# Editing a Minibinder Against an AbiEi Antitoxin Domain

The target was an AbiEi antitoxin C-terminal domain-containing protein from Bifidobacterium, and the starting design was a helical minibinder of 64 residues. All structures here were modeled, so every effect on binding is a prediction rather than a measurement.

Target sequence: MHYLPGPLSLTNMSNSGVLHAFDATSAYLGKPADTVHGRGVICRQSSPAKVIACASLAAWVWVGGEFPSTIDVVSDAHFRSPIFGRRVRPFSRKIDRRYITTVGGMPVTTPIRTACDIVLIQADTRKSTDHATAQRTIRLLMDQYGFGMSECLDMLNADSKHCPKIRDARTLLTRITDTTATIQDEPWHG

Starting design: SELKKKIEDEYKKLAKILKEYQKKNPLSKERLEYYESQALDYVQRKTQGRANDEDYEKFKKLLQ

Structure prediction before any mutation:
């Protein structure tokens, strides 16, 4: 075994952001994070077998930016250890293979499914207060990968039997994609 | 090393195909990187003797 898994094991790849030459040390992980492929490889290296990156982790693979505070994966397993020093949030769901691709050896939900899962999580968790981050992430996925609200709604409708908060998710998706909408609490009296 | 050069040579062939596709089909940075990632994954499998004609056709269908 002469190479580390992922980009480090591919030390002979060219310099399009993933194909940088690597020394024998582990100091080069930051540069692979500049590309979709490199972020996929990073996830693969640190993930147990049989997990699929989803929601915030998948979004990071697709569009980069700030690394997620919680590691979202599809898996039936229990996780004893954090990944990247962060808590793992497993989702025990069946996902149709059409919604899964592989990036740098890492199984990851497609951009549309990733956006839908973010909406479903926002709709299902009363603890989440970061709708602005979700909105920016979903918009970025849409812009970079060429889909919109209609594709997300079609997927949510097709998977509605497995989405217990589908109505709330549709409402939230509509608000998130409306760039002119103002988030309003109840009207003020007094 | 010899492996690095072999990978680079195989990837250059696919990169030319991607550049021709990009001339006809405007792509975001991230979508282009996704296609590059699929090309790299294929080249890695091919240089390890783990790629077949179906894997190559799967890559080509991304560009249609």
């Amino acid at each position: 075994m002469h190479y580390l898994p992922g980009p480090l094991s591919l030390t002979n790849m060219s310099n399009s952001g993933v194909l940088h030459a690597f020394d024998a040390t582990s100091a080069y992980l930051g540069k692979p994070a500049d590309t979709v492929h490199g972020r996929g490889v990073i996830c693969r290296q640190s993930s147990p077998a049989k997990v699929i990156a989803c929601a915030s982790l998948a979004a990071w693979v697709w569009v980069g930016g700030e690394f997620p505070s919680t590691i979202d994966v599809v898996s039936d397993a229990h996780f004893r250890s954090p990944i990247f020093g962060r808590r793992v949030r497993p989702f025990s769901r069946k996902i149709d293979r059409r919604y899964i691709t592989t990036v740098g050896g890492m199984p990851v939900t497609t951009p549309i499914r990733t956006a839908c899962d973010i909406v479903l999580i926002q709709a299902d968790t009363r603890k989440s207060t970061d709708h602005a981050t979700a909105q920016r992430t979903i918009r970025l996925l849409m812009d970079q990968y060429g889909f919109g609200m209609s594709e997300c709604l079609d997927m949510l409708n097709a998977d509605s039997k497995h989405c217990p908060k589908i109505r709330d998710a549709r409402t939230l998706l509509t608000r998130i994609t409306d760039t002119t909408a103002t988030i309003q609490d109840e009207p003020w009296h007094g | 090393s010899e492996l690095k050069k072999k990978i680079e040579d195989e990837y250059k062939k696919l990169a030319k195909i991607l550049k021709e596709y990009q001339k006809k089909n405007p792509l975001s940075k991230e979508r282009l990187e996704y296609y590059e990632s699929q090309a790299l994954d294929y080249v890695q499998r091919k240089t390890q003797g783990r790629a077949n004609d179906e894997d190559y056709e799967k890559f080509k269908k991304l560009l249609q």

The binder met the target mainly through its second helix. At one end, binder Ser28 and Arg31 hydrogen-bonded to the backbone of target Gln144 and Tyr145, respectively, while Glu30 and Glu33 lay against target Val36. In the middle, binder Tyr34 rested on target Trp62 and Val103. Farther along, binder Ser37 and Leu40 met target His37, and binder Gln38 and Asp41 hydrogen-bonded to the backbone of target Thr102 and Gly104, respectively.

## K4E

Following K4E, the target was predicted to be bound about as well as by the starting design. Binder Lys4, in the first helix, had only grazed target Ala21. The glutamate made no lasting contact and the pose shifted, suggesting that the lysine had contributed little. The edit was not kept.

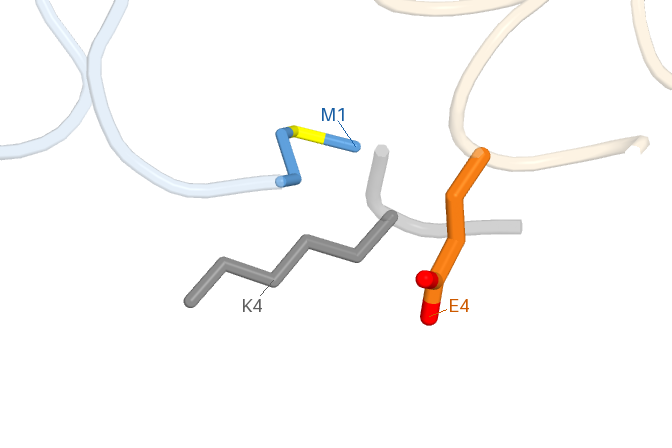
K4E near target Met1, with the old binder laid onto the new pose, the old side chain gray, the new one orange and target residues blue. Dashes in these pictures mark polar contacts in a single prediction; the text counts only contacts that most of the models share.

## R31A and Y34F

Together, R31A and Y34F were a predicted loss for binding. Alanine could not reproduce the side-chain hydrogen bonding of binder Arg31, and phenylalanine kept the ring of Tyr34 but lacked its hydroxyl, the likely partner of target Thr101. The candidate could not be placed reliably, and both edits were dropped.

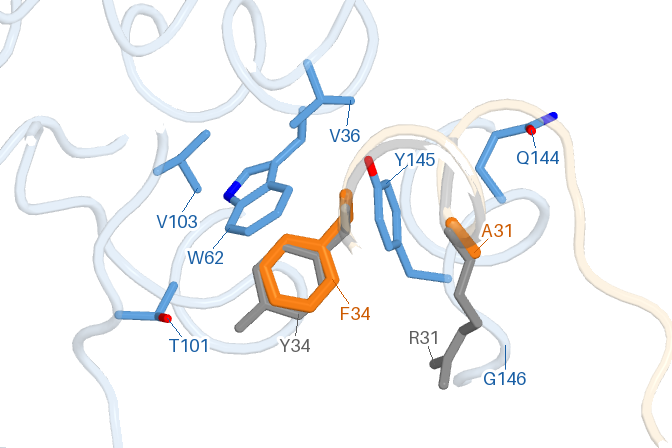
R31A and Y34F, laid onto the earlier pose, near target Trp62, Thr101, Val103 and Tyr145.

## L3Y, E30R and E33Y

On this prediction, L3Y, E30R and E33Y made binding weaker. Binder Leu3 had no regular target partner, but Glu30 had lain against target Val36, Gln144 and Tyr145, and Glu33 against Thr35 and Val36. A reversed charge or a bulky ring may have fitted poorly there, though no dependable pose emerged to show which. None was retained.

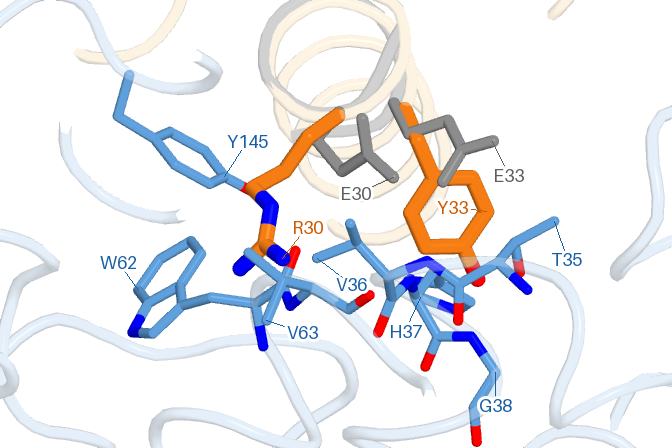
E30R and E33Y, laid onto the earlier pose, near target Thr35, Val36 and Tyr145.

## R31A

By itself, R31A lowered the predicted affinity. Trimming binder Arg31 to a methyl group removed its reach toward the backbone of target Tyr145, and the pose became uncertain. The long, hydrogen-donating side chain therefore appeared to matter, and arginine stayed.

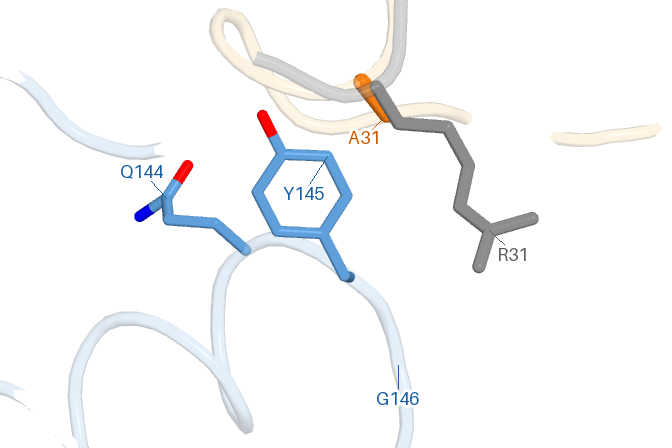
R31A, laid onto the earlier pose, beside target Gln144, Tyr145 and Gly146.

## R31Q and D41N

After R31Q and D41N, the model bound the target less well than the current lead did. Both edits put neutral amides in place of charged binder residues that had bonded to the target backbone, at Tyr145 and Gly104. Amides can still form hydrogen bonds, but these supported no clear pose. Neither edit was adopted.

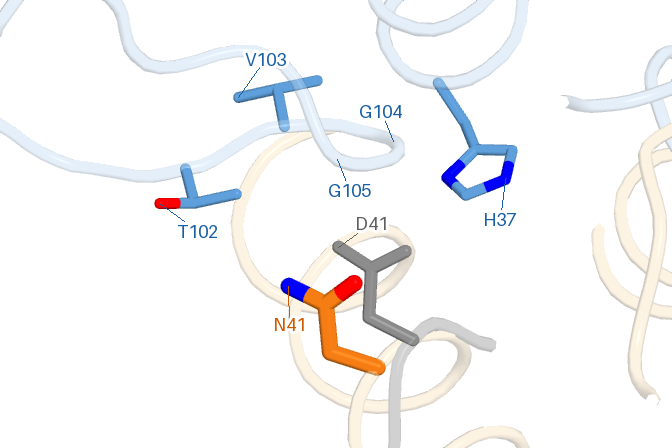
D41N, laid onto the earlier pose, near target His37, Val103 and Gly104.

## E30D and D41I

The pairing of E30D and D41I counted as a setback for computed binding. Aspartate shortened binder residue 30 while keeping its charge, and isoleucine left residue 41 without a polar side chain for target Gly104. Either could explain the unsettled pose, and the pair was discarded.

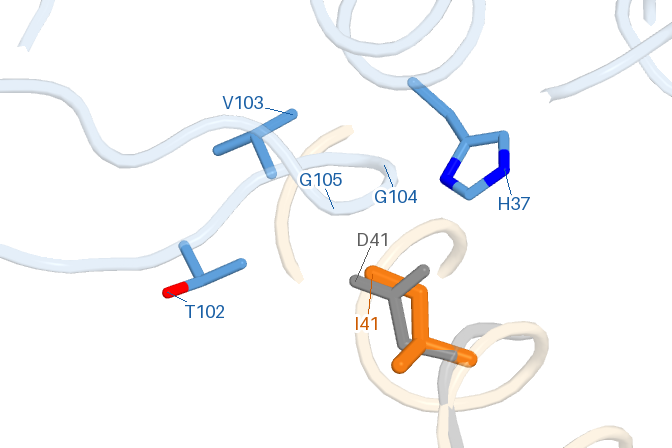
D41I, laid onto the earlier pose, beside target Thr102, Val103 and Gly104.

## L3E

With L3E, binding was expected to be stronger. Neither leucine nor glutamate at this position in the binder's first helix held a steady contact with the target. The pose shifted, but the contacts did not explain the gain. This candidate became the current lead.

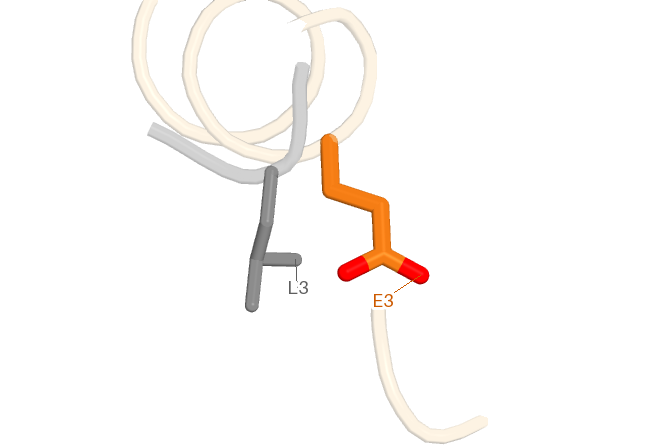
L3E, with the old binder laid onto the new pose and no target residue close enough to draw.

## D41E and R45K

The edits D41E and R45K sharply reduced modeled affinity. Both preserved charge, and binder Arg45 had no stable target contact. The longer glutamate may have misplaced the carboxylate that Asp41 offered to target Gly104, but the pose was unreliable and neither edit was isolated. Both were set aside.

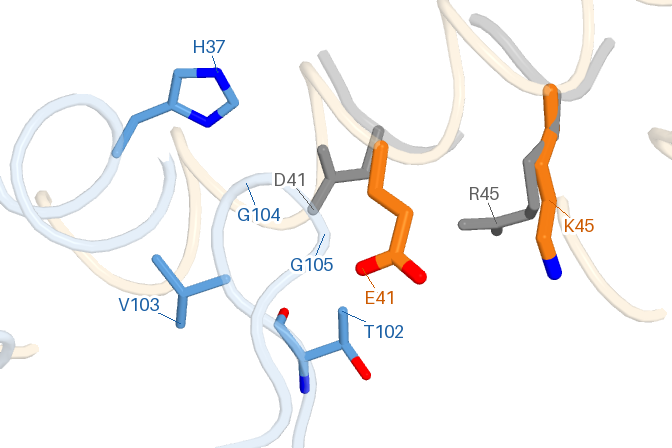
D41E and R45K, laid onto the earlier pose, with target His37, Val103 and Gly104.

## S37D

Following S37D, the target was predicted to be bound far more weakly than by the current lead. Binder Ser37 had sat against target His37 and hydrogen-bonded to it. The larger, charged aspartate yielded no trustworthy pose, perhaps because it did not fit with the interface arranged as it then was. The lead kept its serine.

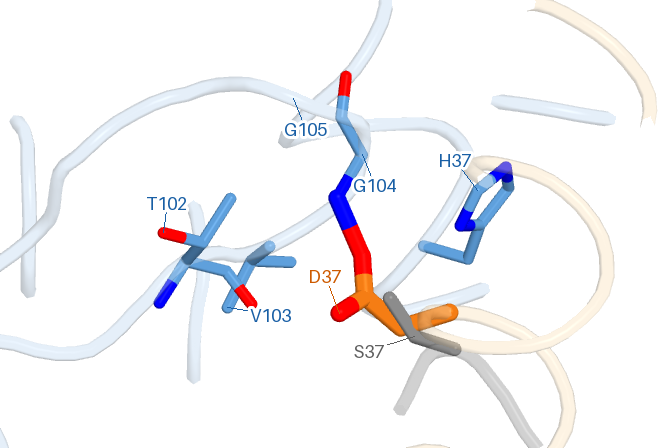
S37D beside target His37, Val103 and Gly104.

## Q38R, L40I and D41L

The combination of Q38R, L40I and D41L was a heavy predicted loss. It altered the binder residues facing target Thr102, His37 and Gly104, respectively, adding a positive charge and exchanging a carboxylate for hydrocarbon. No convincing pose remained to apportion the effect, and all were rejected.

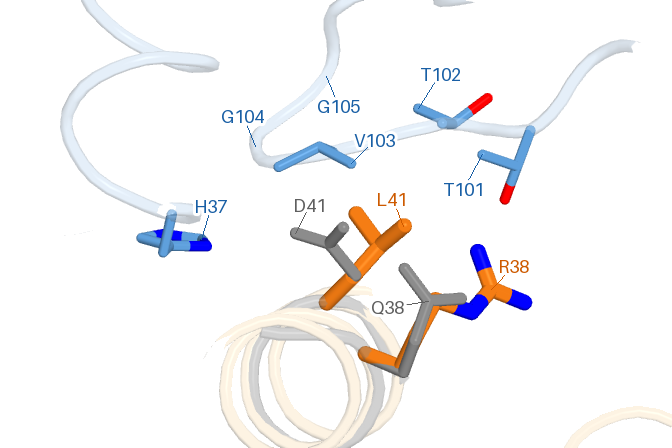
Q38R and D41L, laid onto the earlier pose, near target Thr102, Val103 and Gly104.

## Q38H

On this prediction, Q38H made binding much weaker. The flexible amide of binder Gln38 had reached the backbone of target Thr102, in a strand. Histidine's shorter, stiffer side chain probably could not match that geometry, and the pose was left in doubt. Glutamine was retained.

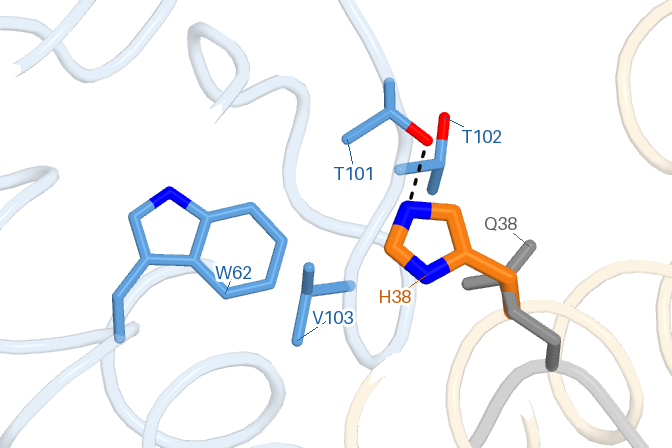
Q38H near target Trp62, Thr101, Thr102 and Val103.

## E30N and S37D

Together, E30N and S37D greatly raised the predicted affinity. Binder Asn30 stayed against target Val36 and Tyr145 and gained hydrogen bonds to Arg39 and Gln144. Binder Asp37 kept the serine's interactions with target His37, while also touching Val103 and bonding to the Gly104 backbone. As the pose shifted, binder Leu40 lost its hold on target His37, and binder Asp41 lost its bond to Gly104.

Asp37 thus appeared to take over the role of Asp41. Since S37D alone had fared so poorly, Asn30 may have allowed a seating that suited the aspartate, although E30N was never tried alone. Both edits passed into the current lead.

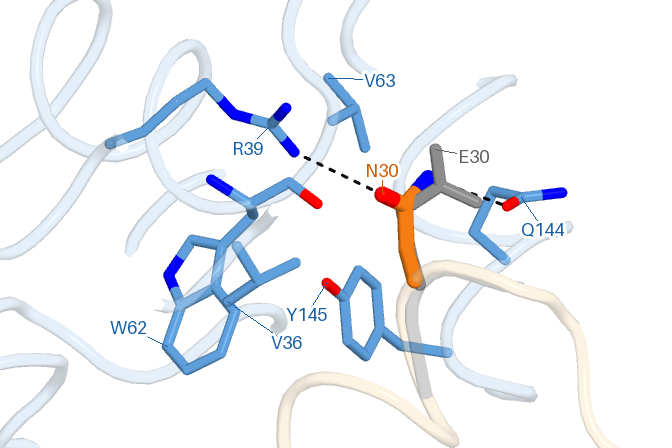
E30N among target Val36, Arg39, Gln144 and Tyr145.

## L40F

After L40F, the model bound the target about as well as the current lead did. Binder Leu40 by then only brushed target His37, whereas the phenylalanine ring settled against it in a shifted pose. The added contact brought no clear benefit, and the edit was not carried forward.

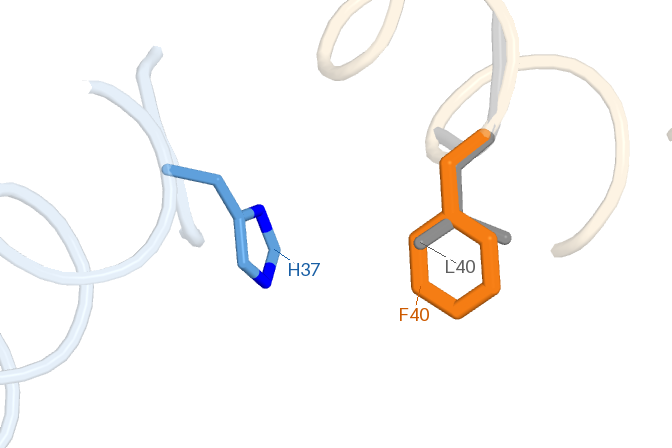
L40F beside target His37.

## D9E, V43A and K60M

The set of D9E, V43A and K60M was a predicted gain for binding. These positions lay in the binder's first, second and third helices, and none engaged the target steadily before or after. The pose moved, but the contacts offered no explanation and no single edit could be credited. The candidate became the current lead.

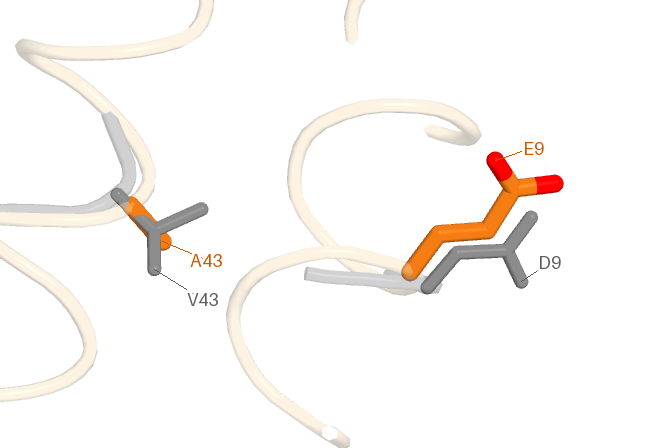
D9E and V43A, with the old binder laid onto the new pose and no target residue within drawing range.

## A15W, N30L and E36F

With A15W, N30L and E36F, binding was expected to be far weaker. Leucine could not make the side-chain hydrogen bonds of binder Asn30 to target Arg39 and Gln144. The other edits put large rings at binder positions without steady target contacts, and may also have contributed. No reliable pose was found, and the edits were dropped.

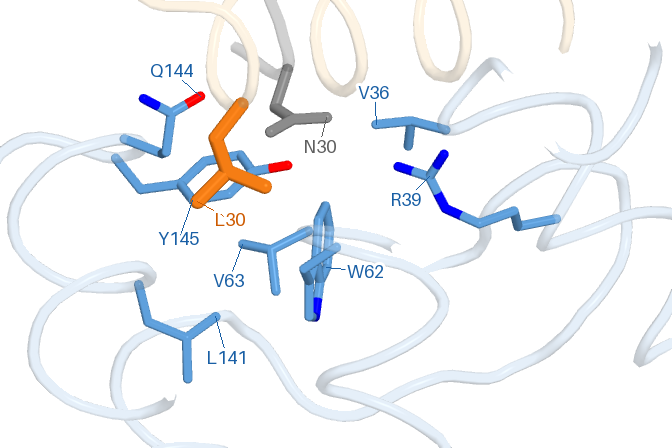
N30L, laid onto the earlier pose, near target Val36, Arg39, Gln144 and Tyr145.

## What the target wants from a binder

The best design carried L3E, D9E, E30N, S37D, V43A and K60M. It had a confidently modeled interface and was predicted to bind far better than the starting design.

Final design: SEEKKKIEEEYKKLAKILKEYQKKNPLSKNRLEYYEDQALDYAQRKTQGRANDEDYEKFMKLLQ

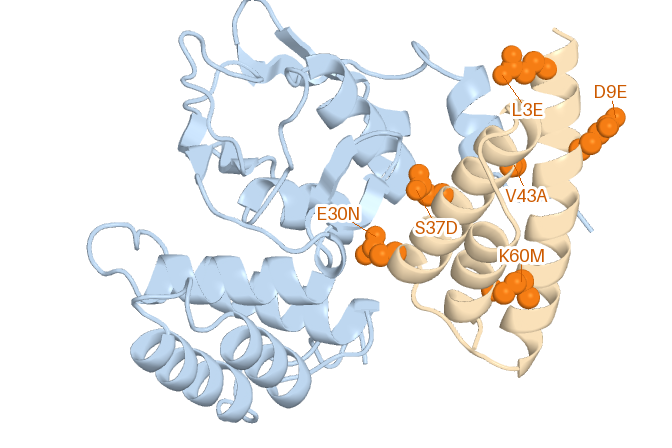
The final complex, with the target pale blue, the binder pale orange and side chains that differ from the start as orange spheres.

The predictions favored a second helix rich in well-placed hydrogen bonds, many to the target backbone. Binder Ser28, Lys29 and Glu33 bonded to the backbone of target Gln144, Asp34 and Val36, respectively, while the long Arg31 lay against target Tyr145. The ring of binder Tyr34 covered target Trp62 and Val103, with a hydrogen bond to Thr101, and the flexible amide of Gln38 reached target Thr102. The largest predicted gain came from pairing a short amide at binder position 30, facing target Arg39 and Gln144, with a short carboxylate at 37, facing target His37 and Gly104.

The predictions argued against alanine at binder position 31, histidine at 38, and Asp37 alongside the original Glu30. Replacing Asp41, or putting arginine, aspartate or leucine at 30, also fared badly, though only in combination with other edits. A larger ring at 40 offered no clear advantage, while some edits away from the interface helped for reasons the contacts did not reveal.